A tryptophan sits on a helix of the cyclic di-GMP-binding protein from Janthinobacterium, at a site where nonpolar side chains mix with arginines, a histidine and a lysine. The binder considered here is a nanobody (VHH) modelled against that surface. All structures are predictions, and every change in binding is a computer's assessment of them, not a measurement.

Target sequence: MPISRLSFLAAMAACLLPAMAQEPVIAGDGTARQEMQQIVDVQSARDPDLRPYRTMLRGLDAYADHLQLAPAAPLRFMLLPSTPEDTLDDVTLHLSADNLSIPIPLSAEGTFVLSRDKTAYDANADLVSNKKRASLRWQPDIHTPGLPPNVRRLGDLRLECEVRWAVEQEQLSFIMRNFFRMAGGPCHSALIHVPFPSRHTLASVEARSSTRSMSVRLKEDLRRYVPPLHDRSWDDNTLLILTYASETMASGKHPAINIH

Starting nanobody: QVQLVESGGGLVQPGGSLRLSCAASGFTFNIAFINWVRQPPGKGLEWVSGISVDGFLETYADSVEGRFTIIRDNDKKMVYLQMTSLKTEDTAVYYCAREKEYDLFFVVSKKDVEGQGTQVTVSS

Residues are numbered sequentially along each chain, not by an antibody scheme. Each round makes one swap in the working design, the best so far, which is initially the starting nanobody.

## Round 1: E58G

The binder's Glu58 forms a salt bridge with target Lys219, rests against His193 and Pro195, and shares a backbone hydrogen bond with His193. The swap to glycine underperforms in silico and is dropped. No reliable pose emerges, but lost charge pairing and a looser backbone are plausible costs.

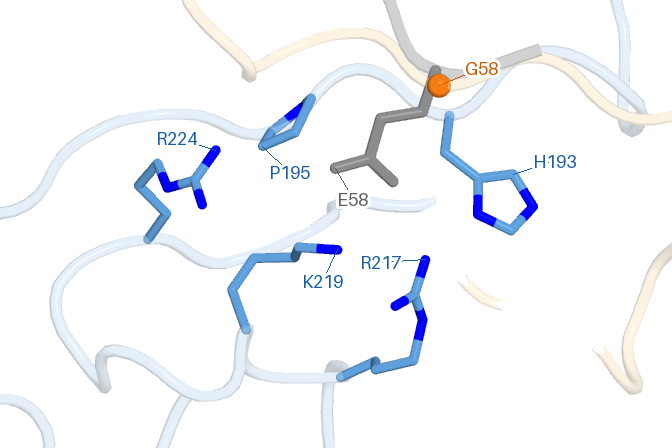
E58G is overlaid on the earlier pose, with the old side chain gray, the new residue orange, and target His193, Pro195 and Lys219 blue. Each close-up shows one of several predicted models, with close polar atoms joined by dashes; the text counts only contacts that most of the models share.

## Round 2: E99W

The binder's Glu99 hydrogen-bonds to the side chain and backbone of target Ser173 and touches Met176. With tryptophan here, the design underperforms in silico, so glutamate stays. The new contacts are uncertain, though an indole cannot accept hydrogen bonds as a carboxylate does.

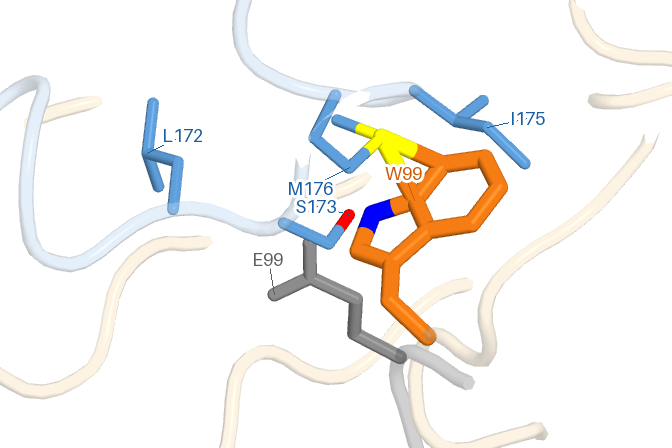
E99W is shown with target Leu172, Ser173, Ile175 and Met176.

## Round 3: E99Y

Tyrosine now replaces the same glutamate beside target Ser173. It too underperforms in silico and is set aside. Its placement is unresolved; a bulky ring, even one bearing a hydroxyl, may fit this polar spot poorly.

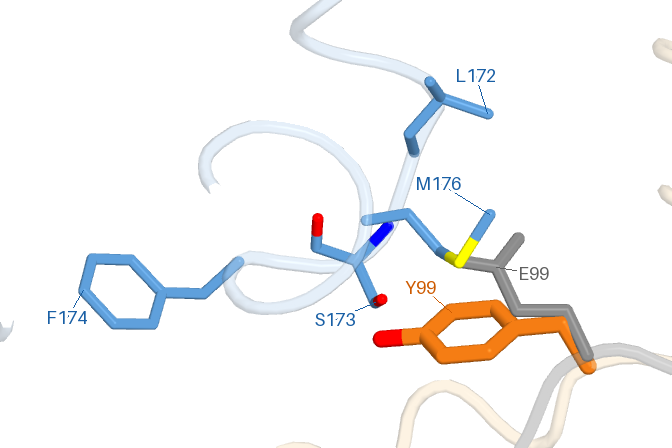
E99Y is laid onto the earlier pose near target Ser173 and Met176.

## Round 4: F33V

The binder's Phe33 lies against target Leu172, Met176 and Phe180. Valine underperforms in silico, leaving the working design unchanged. The model cannot place the variant firmly, but valine is probably too short to cover this nonpolar patch.

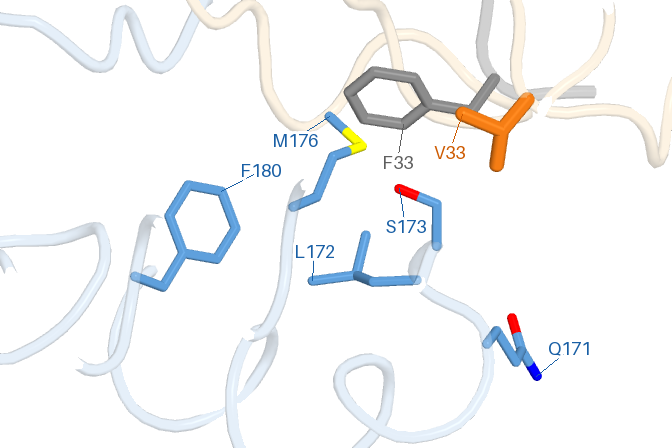
F33V appears beside target Leu172, Met176 and Phe180.

## Round 5: L57V

The binder's Leu57 nestles among the target's helical tryptophan, Trp165, and Phe180, Pro186 and Ile192. Shortening it to valine gives a design that underperforms in silico and is discarded. With no dependable structure, lost reach into this cluster is only a likely explanation.

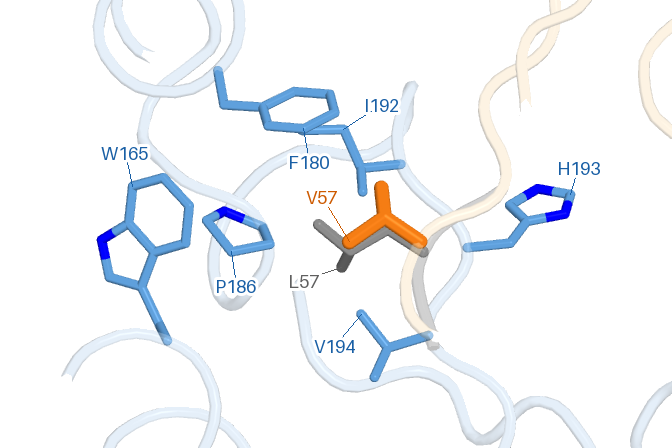
L57V is drawn among target Trp165, Phe180, Pro186 and Ile192.

## Round 6: E58S

Serine takes the place of binder Glu58, the partner of target Lys219 and His193. The variant underperforms in silico, and glutamate remains. Its pose is uncertain, but the result suggests that a small neutral hydroxyl cannot stand in for a long acidic side chain.

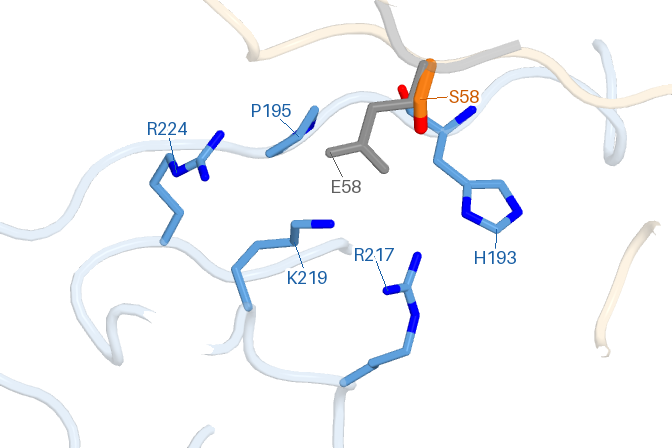
E58S is superimposed on the earlier pose beside target His193, Pro195 and Lys219.

## Round 7: F56K

The binder's Phe56 fits among target Cys161, Arg164, Trp165, Glu168 and Val194. Lysine underperforms in silico and is not kept. No clear arrangement is predicted. Although Glu168 offers an opposite charge, the pocket probably prefers a nonpolar ring.

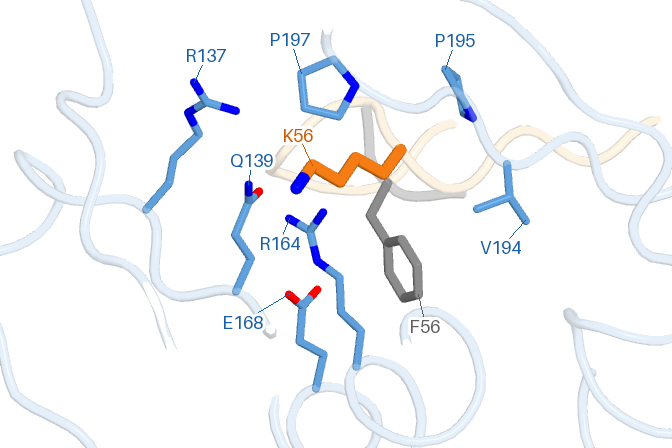
E168 and its target neighbours Arg164 and Val194 accompany F56K, overlaid on the earlier pose.

## Round 8: F106N

The binder's Phe106 leans on target Met176 and Phe179. In silico, the asparagine variant underperforms, so the ring is retained. The new geometry is unsettled, but a small polar amide seems a poor match for these greasy helix residues.

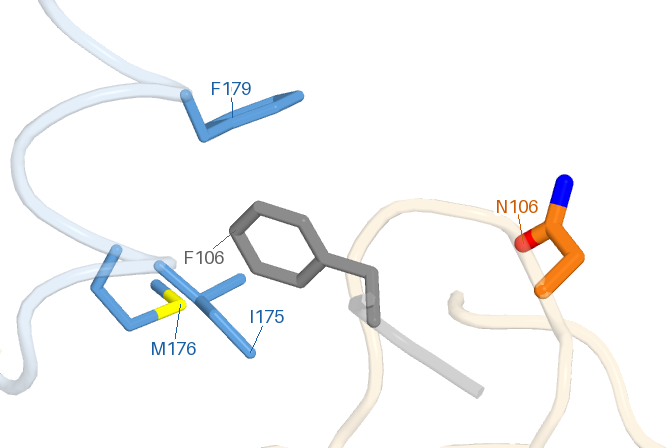
F106N is laid onto the earlier pose with target Ile175, Met176 and Phe179.

## Round 9: F106Y

This swap adds a hydroxyl to the same ring beside target Met176 and Phe179. Tyrosine also underperforms in silico and is dropped. Its contacts cannot be assigned, though both results would fit a penalty for added polarity here.

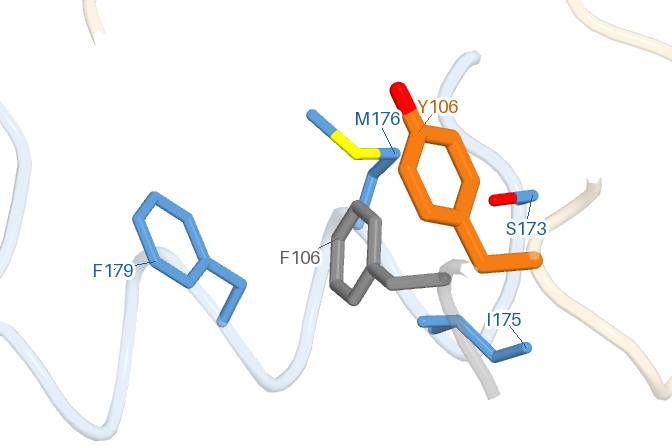
F106Y is shown near target Ile175, Met176 and Phe179.

## Round 10: F33I

Isoleucine replaces binder Phe33 at the target's Leu172, Met176 and Phe180 patch. The working design stands, as the variant underperforms in silico. No trustworthy pose results; a branched side chain may lack the broad face that a ring provides.

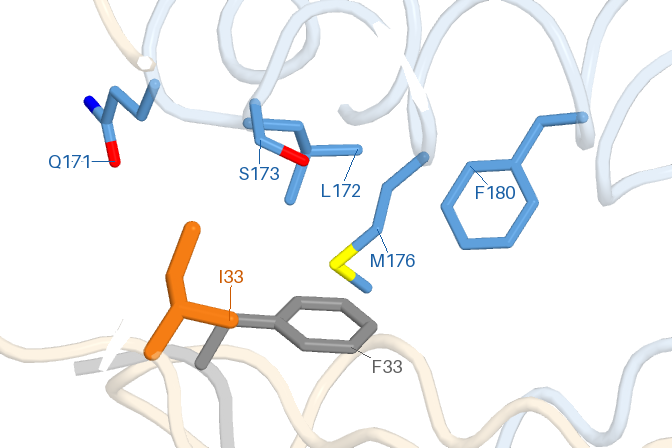
F33I appears with target Leu172, Met176 and Phe180.

## Round 11: F56Y

The binder's Phe56, lodged by target Cys161, Trp165 and Val194, becomes tyrosine. Even this conservative swap underperforms in silico and is left behind. The structure is uncertain, but the pocket may offer the hydroxyl neither room nor a suitable partner.

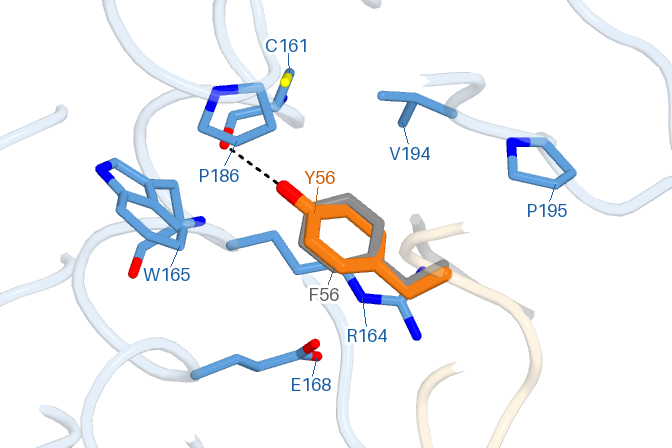
F56Y is drawn among target Cys161, Arg164, Trp165, Glu168 and Val194.

## Round 12: E58D

Aspartate keeps the charge with which binder Glu58 meets target Lys219, on a chain one carbon shorter. It underperforms in silico, and glutamate stays. Without a firm pose, the tentative reading is that reach matters as well as charge.

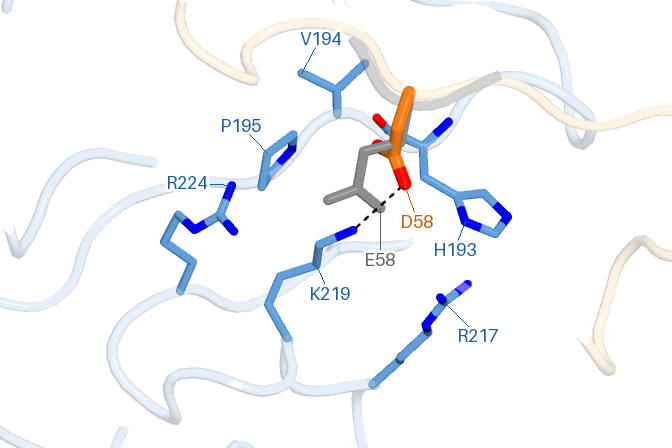
E58D is shown beside target His193, Pro195 and Lys219.

## Round 13: F33M

Flexible methionine is tried in place of binder Phe33, which meets target Leu172, Met176 and Phe180. This variant underperforms in silico and is not retained. Its contacts are unclear, but together with valine and isoleucine it suggests that ring shape matters beyond hydrophobicity.

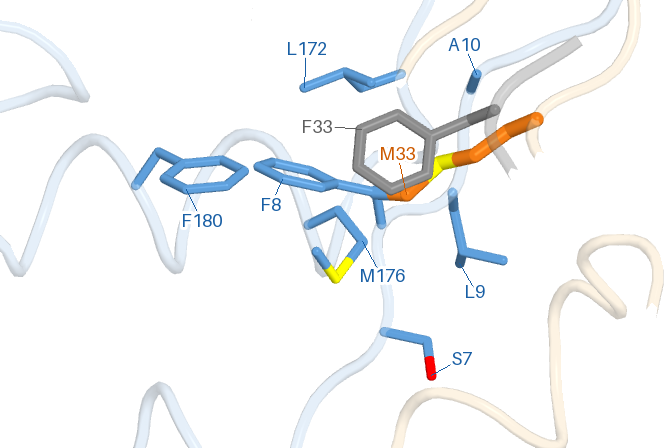
F33M is pictured with target Phe8, Leu9, Leu172, Met176 and Phe180.

## Round 14: D103I

The binder's Asp103 only grazes target Ile175. With isoleucine here, the variant outperforms the working design in silico by a wide margin and replaces it. The pose shifts, yet Ile103 makes no lasting target contact, so direct contacts do not explain the gain. Removing a charge near a nonpolar helix may lower the cost of shedding water.

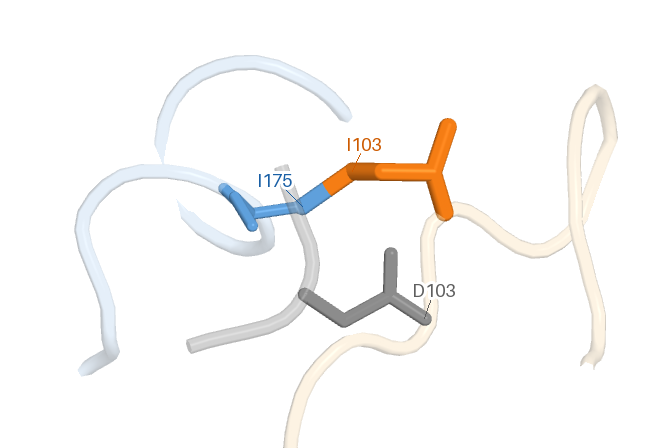
D103I is shown near target Ile175, with the old binder laid onto the new pose.

## Round 15: E58N

In the design carrying Ile103, binder Glu58 still pairs with target Lys219 and lies along His193 and Pro195. Asparagine underperforms heavily in silico and is discarded. It cannot be placed reliably, but it gives up both charge and length, which probably explains the loss.

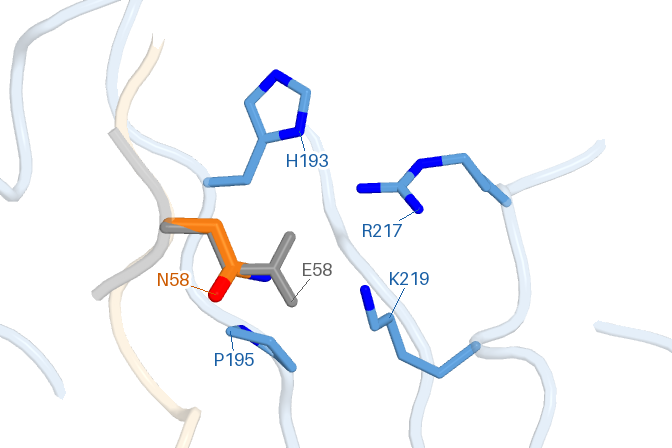
E58N is overlaid on the earlier pose near target His193, Pro195 and Lys219.

## Round 16: S52F

The binder's Ser52 has no consistent contact with the target. Phenylalanine strongly outperforms it in silico and joins Ile103 in the working design. The new ring rests on target Met176 and the pose shifts. Binder Phe33 now touches target Gln171, binder Val53 meets target Glu168, and binder Asp54 gains a salt bridge to target Arg137. The benefit may come from both covering the methionine and reseating the neighbours.

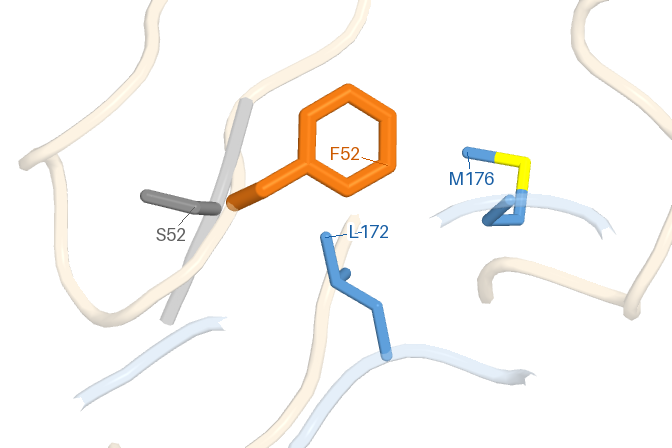
S52F is drawn with target Leu172 and Met176.

## Round 17: D54R

The binder's Asp54 lies against target Arg137 in a salt bridge. Reversing its charge with arginine underperforms by a large margin in silico, so aspartate stays. In the shifted pose, Arg54 sits near the target's like-charged Arg51. Binder Glu101 gains a hydrogen bond to target Ser173, while binder Phe33 and Asp75 lose touch with target Gln171 and Pro84, respectively. Trading attraction for repulsion is the likely cost.

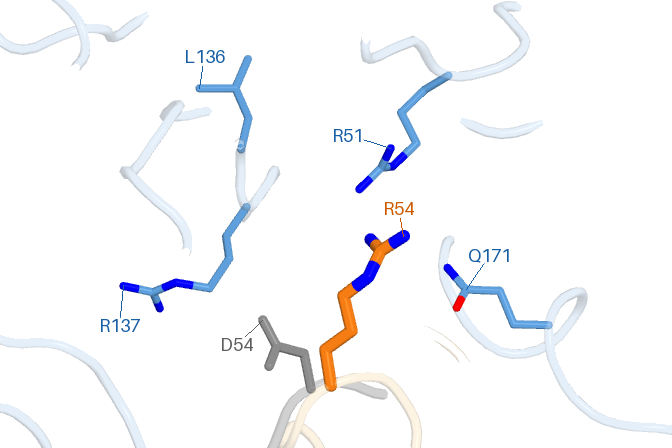
D54R appears with target Arg51, Leu136, Arg137 and Gln171.

## What the target wants

The best design carries D103I and S52F. It far outperforms the start in silico, and its interface is predicted with confidence.

Final nanobody: QVQLVESGGGLVQPGGSLRLSCAASGFTFNIAFINWVRQPPGKGLEWVSGIFVDGFLETYADSVEGRFTIIRDNDKKMVYLQMTSLKTEDTAVYYCAREKEYILFFVVSKKDVEGQGTQVTVSS

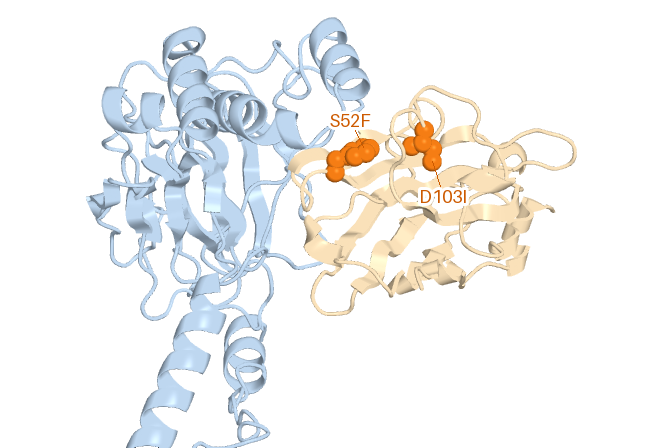
The final complex shows the target in pale blue and the binder in pale orange, with the D103I and S52F side chains as orange spheres.

The predictions favor a nonpolar core of well-matched shapes: binder Phe56 and Leu57 around target Trp165, binder Phe33 against target Leu172, and binder Phe52 on target Met176. Around it they favor acids facing the target's bases, with binder Glu58 long enough to reach Lys219 and binder Asp54 paired with Arg137. Backbone hydrogen bonds from binder Glu58 and Tyr60 to target His193 and Leu191 align the chains.

On the binder, isoleucine is preferred to aspartate at 103, despite making no steady contact. Glu99 and Phe106 are favored over the alternatives tried in the starting design, although in the final pose Glu99 only touches target Met176, and binder Phe105 takes over the contacts of Phe106.

The predictions argue against shortening binder Leu57, replacing the ring at 33 with an aliphatic chain, adding polarity at 56 or 106, shortening or neutralizing Glu58, putting a bulky aromatic at 99, and placing a positive charge at 54 among the target's arginines.